Mutations in a nanobody against an HTH arsR-type domain-containing protein

The target is an HTH arsR-type domain-containing protein: MWPMSFEIPDREEIDLSLVLHALSDPQRRGIVAELALSEEPRPCGSFAPEITKSTRTHHFRVLREAGLVEQWKEGTSKMSRLRRDDIDARFPGLLDSVLAAPVVI

The starting nanobody, numbered sequentially along its chain, is: QVQLQESGGGLVQPGGSLRLSCAASGFTFSSLGMYWVRQAPEKGLEWVSTISKDGGSTYYKDSVKGRFTVSRDNAKNTLYLQMNSLKPEDAAQYYCARFEYDDERMRYIRYRGQGTQVTVSS

Predicted complex (target, then binder):
């Protein structure tokens, strides 16, 4: 069965303001950091298990619509993966800087 | 200081069982979800399982679903992975891990122990 994909912007349509908005939230930065450490797709429920399902679903929607994450269904699971190549191509160095940002006083 | 120590690995025949333990100290164990990850030689870290802080939600990589069970005992600060019906492809160094935002450093930090080796003889 073909995986069902969720609509996301093309690489050239990825908008900087939406990306920065998506990354302004520490929980969303945490999800992105965890995705960046994984080479394989994972079910979205396996990320940030301390937050509610509805909050996690909202965060993934924001990340997906900004173009940071792609999602699809495999069976009953909604799988997620970081769109690393697209973000790096559009905004070189942005993602690395955000995930390694120094303490801001 | 955060410390995680895995144990319970060993050599087992295909179809056998092992129970891994992870002793946690230096943080409030019951306030955090925990992860099992594994690494085979010359491969990257592979996610295996996630468990919520109260143990109420569990998630598994598809290839281990139905064979592995993650659990925790918050009173003993211990995380467990029961591995049944082990296969050669399960052979790896297994780590328990936590991932959290460090408010003071304003960054995410991953902690893991030194791991415990699982070997499955063919």
């Amino acid at each position: 069965m073909w995986p069902m994909s969720f609509e996301i912007p093309d690489r050239e349509e990825i908008d900087l303001s939406l990306v920065l908005h998506a990354l302004s939230d520490p929980q969303r930065r945490g999800i992105v950091a965890e995705l960046a450490l994984s080479e394989e797709p994972r079910p979205c429920g396996s990320f940030a298990p301390e937050i509610t399902k509805s909050t996690r679903t909202h965060h993934f929607r924001v990340l997906r619509e900004a173009g940071l994450v792609e999602q699809w269904k495999e069976g009953t699971s909604k799988m997620s993966r970081l769109r690393r190549d697209d973000i790096d191509a559009r905004f070189p160095g942005l993602l690395d800087s955000v995930l390694a940002a120094p303490v801001v006083i | 200081q955060v410390q995680l120590q895995e144990s319970g690995g060993g050599l087992v025949q295909p179809g056998g069982s092992l129970r891994l333990s992870c002793a946690a100290s230096g943080f409030t164990f019951s306030s955090l979800g925990m992860y099992w990850v594994r690494q085979a030689p010359e491969k990257g870290l592979e996610w295996v399982s996630t468990i919520s802080k109260d143990g109420g939600s569990t998630y598994y990589k598809d290839s281990v679903k139905g064979r592995f069970t993650v659990s925790r005992d918050n009173a003993k600060n211990t995380l467990y992975l029961q591995m049944n019906s082990l296969k050669p492809e399960d052979a790896a160094q297994y780590y328990c891990a936590r991932f959290e935002y460090d408010d003071e450093r304003m960054r995410y930090i991953r902690y893991r122990g030194q791991g415990t080796q699982v070997t499955v003889s063919s």

All structures and outcomes here are computed predictions, not measurements, and real binding may differ.

Per the model, F99K in CDR3 probably lowers affinity sharply. The binder's Phe99 rests against Ala33, Glu34 and Leu37 on a target helix, and with lysine there the nanobody cannot be placed reliably. The patch seems to prefer a broad hydrophobic ring.

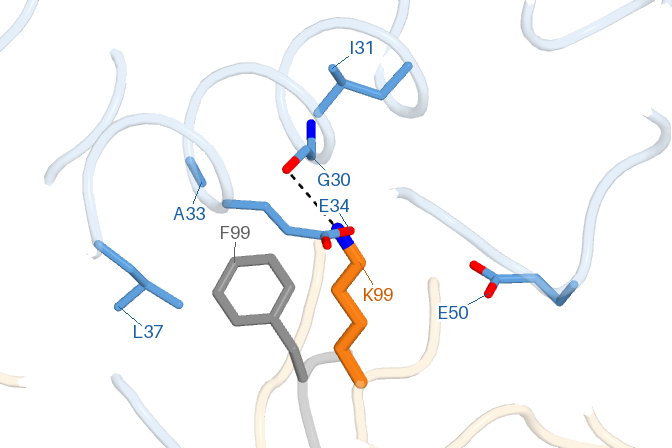
F99K, with the old side chain gray, the new one orange, and target residues including Ala33, Glu34 and Leu37 blue. Throughout, dashed lines are the polar contacts of just the one model drawn; a bond that most other predictions lack is treated as absent in the text.

Introducing K53H into CDR2 leaves predicted affinity about where it was. Neither lysine nor histidine makes a lasting contact. The binder's Ile109 and Arg110 pick up target Val103 and Pro102 to no clear benefit, so we keep the starting design.

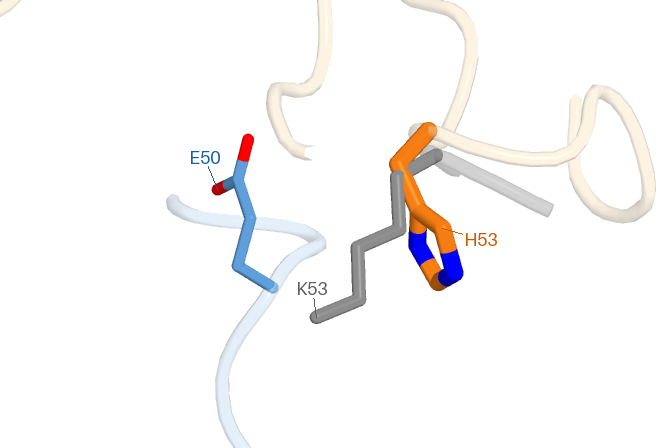
K53H, shown with target Glu50.

Y101V in CDR3, set against the starting design, gives the mutant a large advantage in predicted binding. Tyrosine only grazes target Arg29, whereas valine settles against Pro26 and Gln27 on the same helix. The binder's Met106 also gains packing on target Pro26 and a backbone hydrogen bond to Arg29, suggesting that the smaller residue lets the loop seat more closely. Y101V is carried forward.

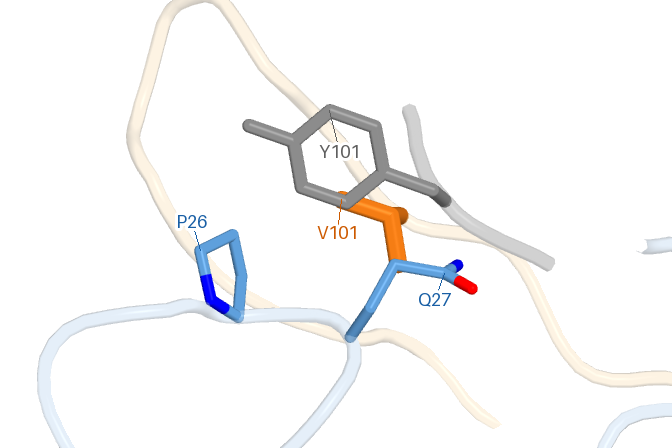
Y101V by target Pro26 and Gln27, with the old binder overlaid on the new pose.

After Y108A and R110M in CDR3, the binder is expected to hold on more loosely than the best design so far. Alanine gives up the tyrosine's packing against target Gly30, Ala33 and Pro102. The mutant gains backbone hydrogen bonds to the target strand at Val103 and Ile105, which may not repay the missing ring, though the two mutations cannot be judged separately.

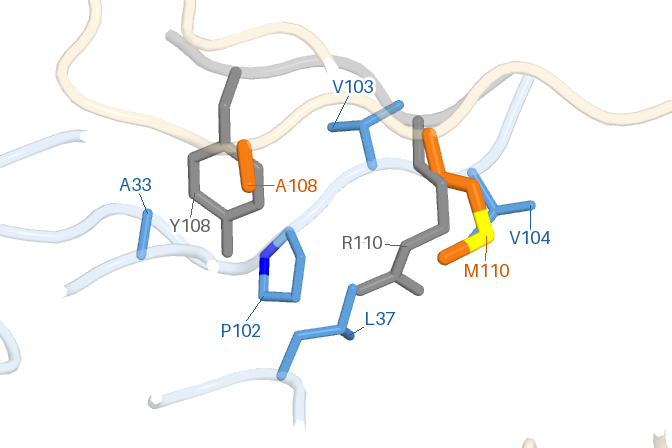
Y108A and R110M near target Ala33, Leu37 and Val103, with the old binder overlaid on the new pose.

The model suggests that V101L in CDR3 greatly reduces affinity. Leucine still meets target Pro26 and Gln27, but the binder's Leu32 and Tyr59 lose touch with target Glu50 and Pro43, respectively. Since both leucine and tyrosine trail valine, I suspect that larger side chains here shift the whole binder.

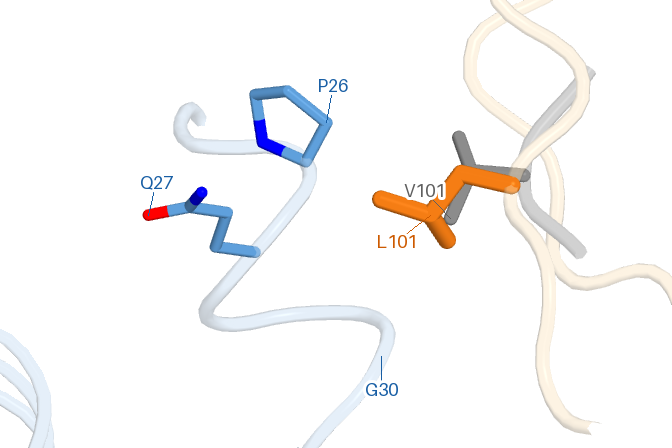
V101L by target Pro26, Gln27 and Gly30, with the old binder overlaid on the new pose.

Putting R110D into CDR3 lowers predicted affinity steeply. The binder's Arg110 lies against target Leu37 and pairs its backbone with that of Val103; aspartate keeps neither contact. A short, charged side chain is probably a poor match for this nonpolar surface, which arginine can cover with its aliphatic stem.

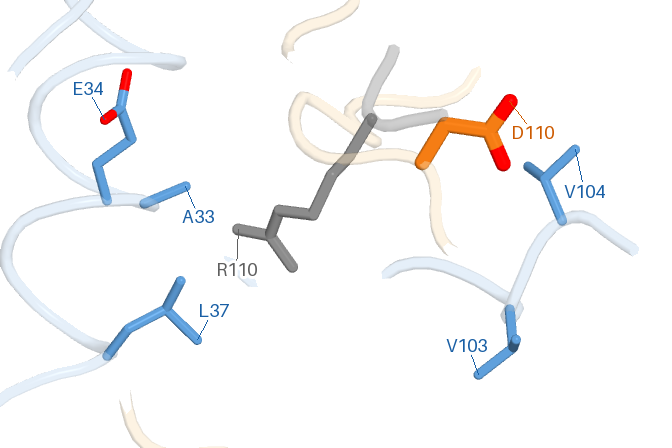
R110D, shown with target Leu37, Val103 and Val104.

Comparing Y59V in CDR2 with the best design so far, modelled binding goes against the mutant. Valine touches the same target residues as tyrosine, Pro43, Gly45 and Ser46, so the contacts alone do not explain the loss. A flat ring may simply cover them better.

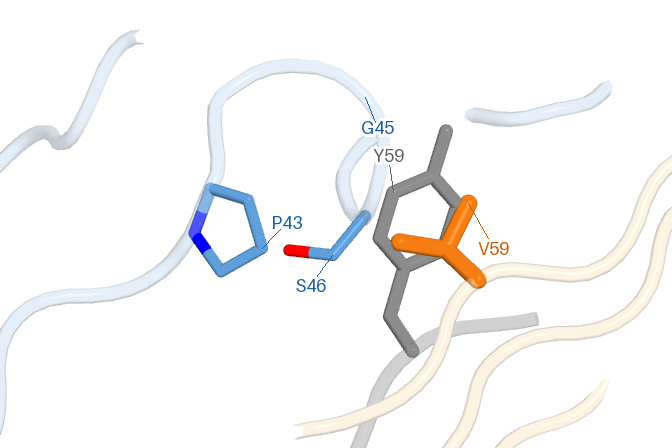
Y59V beside target Pro43, Gly45 and Ser46.

With G33R in CDR1, the predicted grip is far looser than that of the best design so far. The binder's Gly33 just brushes the target loop at Pro49 and Glu50, and the mutant has no dependable docking arrangement. There is probably no room for arginine, however attractive the nearby glutamate looks.

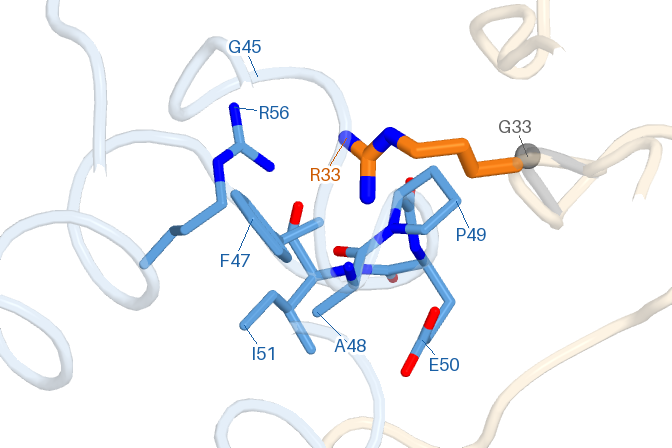
G33R near target Pro49 and Glu50, with the mutant overlaid on the earlier design's pose.

According to the model, L32F in CDR1 probably boosts affinity. Curiously, leucine touches target Glu50, while phenylalanine has no steady partner. The gains lie elsewhere: the binder's Tyr35 meets target Pro49, its Tyr108 pairs backbones with target Val103, and its Arg110 reaches target Val104. The effect looks indirect, and L32F is carried forward.

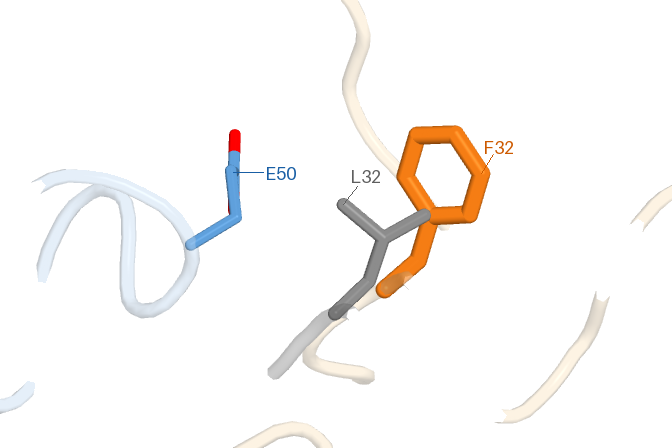
L32F, shown with target Glu50.

Introducing Y35K in CDR1 together with Y59R in CDR2 cuts predicted affinity severely. The binder's Tyr35 hydrogen-bonds to target Glu34 and the backbone of Ala48, while its Tyr59 covers target Pro43, Gly45 and Ser46. With both rings exchanged for flexible cations, no convincing complex emerges, and we cannot apportion the blame.

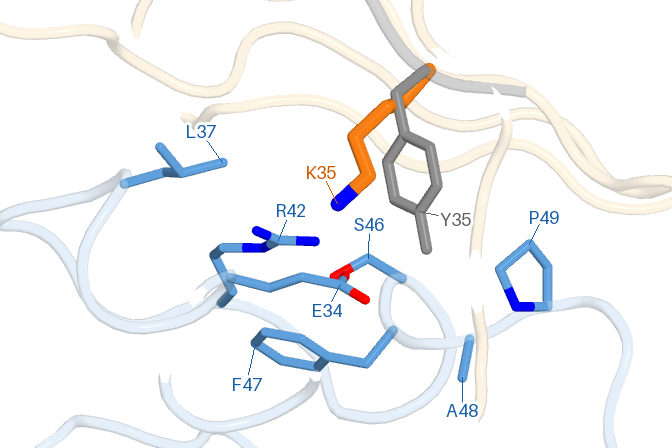
Y35K near target Glu34, Ala48 and Pro49, with the mutant overlaid on the earlier design's pose.

Y59F in CDR2 plus Y108R in CDR3 leaves the best design so far well ahead in computed binding. Phenylalanine keeps the packing partners of the binder's Tyr59. Arginine, however, only skims target Val103, where Tyr108 paired backbones with it, covered Gly30, Ala33 and Pro102, and hydrogen-bonded to Glu34. The visible losses cluster in CDR3, although neither mutation is tested alone.

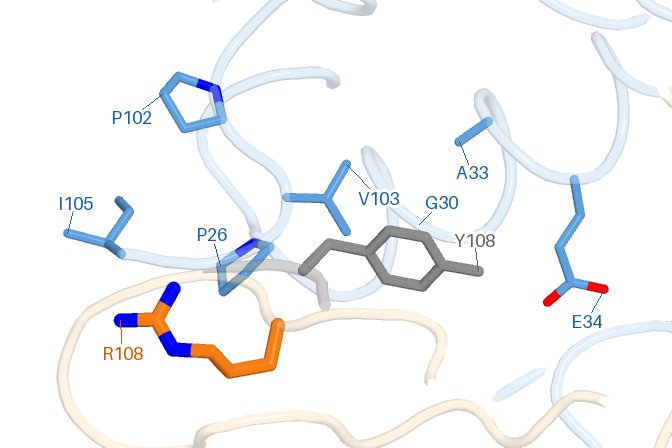
Y108R among target Gly30, Ala33, Glu34, Pro102 and Val103.

After D103Y and R110I in CDR3, the binder is predicted to hold on more tightly than the best design so far. Aspartate hardly reaches target Pro26, whereas tyrosine lies against it and Asp25, hydrogen-bonding to the latter. Isoleucine preserves the backbone pairing with target Val103 and Ile105 and the packing on Val104, and adds Pro102. Removing an acid near an acid and placing a β-branched hydrophobe along a strand could each help. Both are carried forward, despite a lost salt bridge between binder Lys61 and target Glu40.

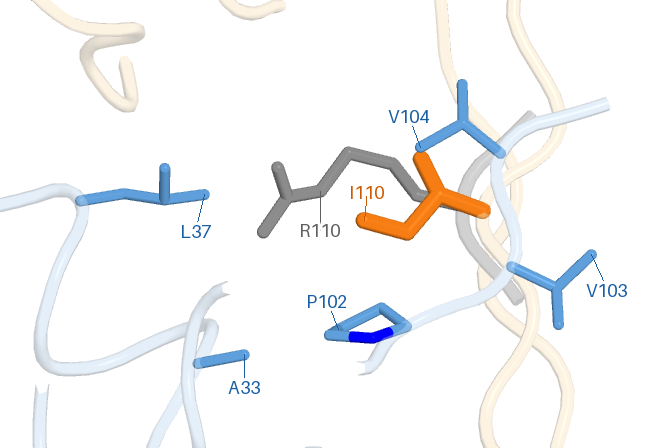
R110I beside target Pro102, Val103 and Val104.

Per the model, M106R in CDR3 probably makes little difference to affinity. The hydrogen bond to target Arg29 survives, as it uses the binder's backbone. Methionine's packing on target Pro26 goes, and binder Tyr103 leaves target Asp25, perhaps offset by a hydrogen bond from binder Tyr108 to target Glu34. Methionine stays.

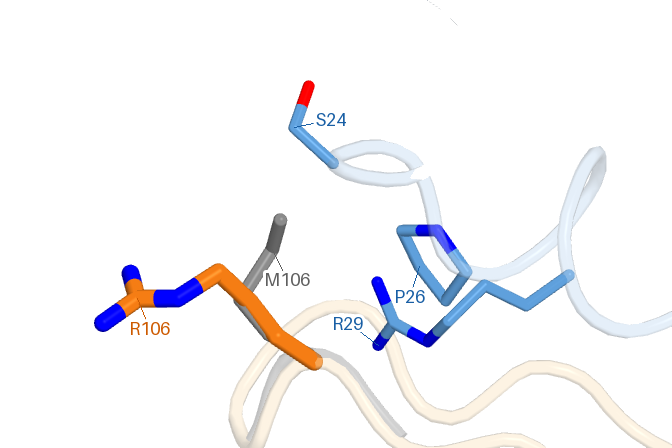
M106R, shown with target Ser24, Pro26 and Arg29.

Introducing F99K into CDR3, now in the best design so far, lowers predicted affinity. This time lysine keeps the phenylalanine's contact with target Glu34 and even forms a salt bridge to it, but binder Tyr108 loses target Ala33. The charge pair presumably fails to repay the cost of removing the ring and partly burying a lysine.

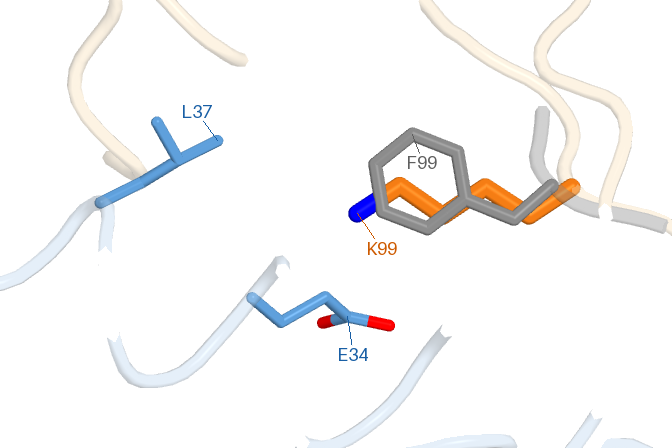
F99K beside target Glu34 and Leu37.

Y108L in CDR3, weighed against the best design so far, puts the mutant at a large disadvantage in predicted binding. Leucine keeps target Ala33 and the backbone pairing with Val103, but trades Gly30 and Pro102 for Glu34 and Leu37. The binder's framework residues Leu45 and Trp47 also lose, respectively, packing and a backbone hydrogen bond with target Leu37. Tyrosine seems to span the target's helix and Pro102 loop in a way leucine cannot.

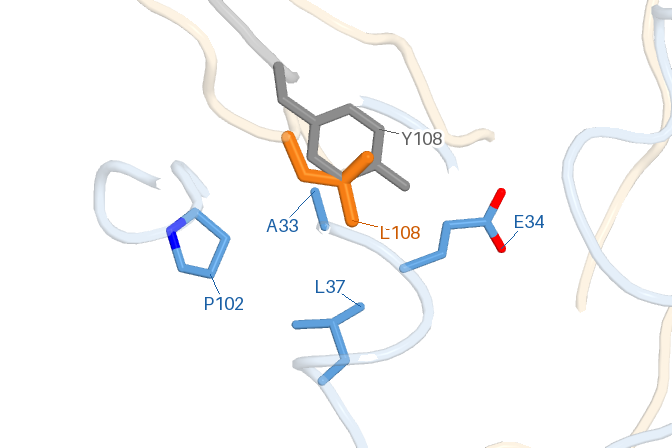
Y108L among target Ala33, Glu34, Leu37 and Pro102, with the old binder overlaid on the new pose.

With R107W and Y108L in CDR3, the binder is expected to hold on much more loosely than the best design so far. Tryptophan lies against target Ala100 and Val103, where arginine made only glancing contacts. Yet leucine again misses target Gly30 and Pro102, and the same framework contacts disappear, so the added ring does not rescue Y108L.

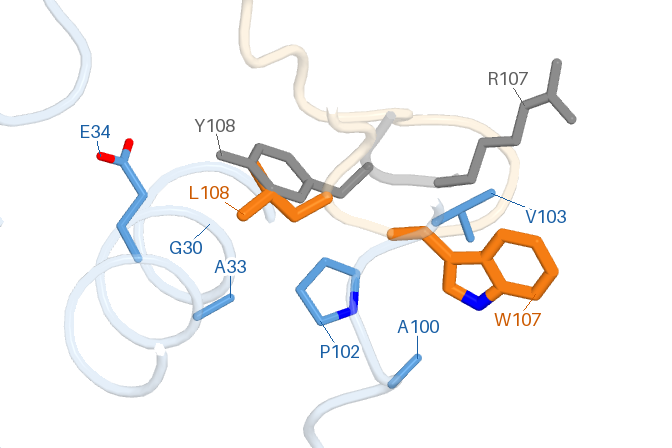
Y108L and R107W near target Ala33, Ala100 and Val103, with the old binder overlaid on the new pose.

The best design overall carries L32F, Y101V, D103Y and R110I, and is predicted to bind far better than the start, with a confidently modelled interface: QVQLQESGGGLVQPGGSLRLSCAASGFTFSSFGMYWVRQAPEKGLEWVSTISKDGGSTYYKDSVKGRFTVSRDNAKNTLYLQMNSLKPEDAAQYYCARFEVDYERMRYIIYRGQGTQVTVSS

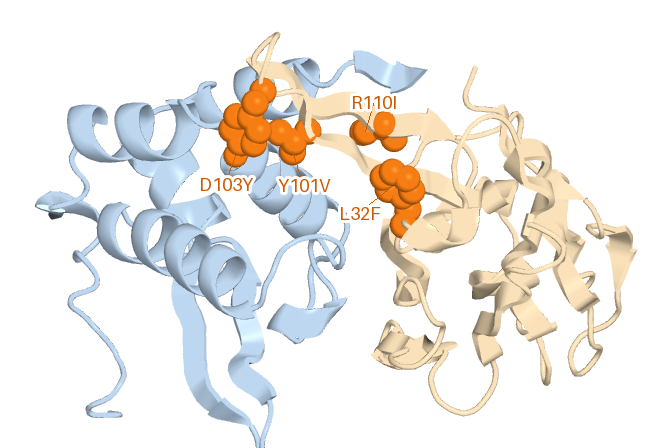
The whole final complex, with the target pale blue, the binder pale orange, and side chains that differ from the start as orange spheres.

The predictions favor a binder whose CDR3 covers the target helix from Pro26 to Leu37 while pairing with the strand from Val103 to Ile105. On the binder, that means phenylalanine at 99, a compact valine at 101 and tyrosine at 108. Tyrosine at 103 and isoleucine at 110 are favored as a pair, one facing target Asp25 and the other the strand.

Outside CDR3, the binder's Tyr35, Trp47, Thr50 and Tyr59 cover the target stretch from Arg42 to Pro49. The model prefers tyrosine to valine at binder position 59, glycine to arginine at 33 and, apparently indirectly, phenylalanine to leucine at 32, while 53 and 106 tolerate the swaps tried. It disfavors extra bulk at 101, loss of the ring at 108, aspartate at 110, and positive charges in place of the interface aromatics, even where a target glutamate offers a salt bridge.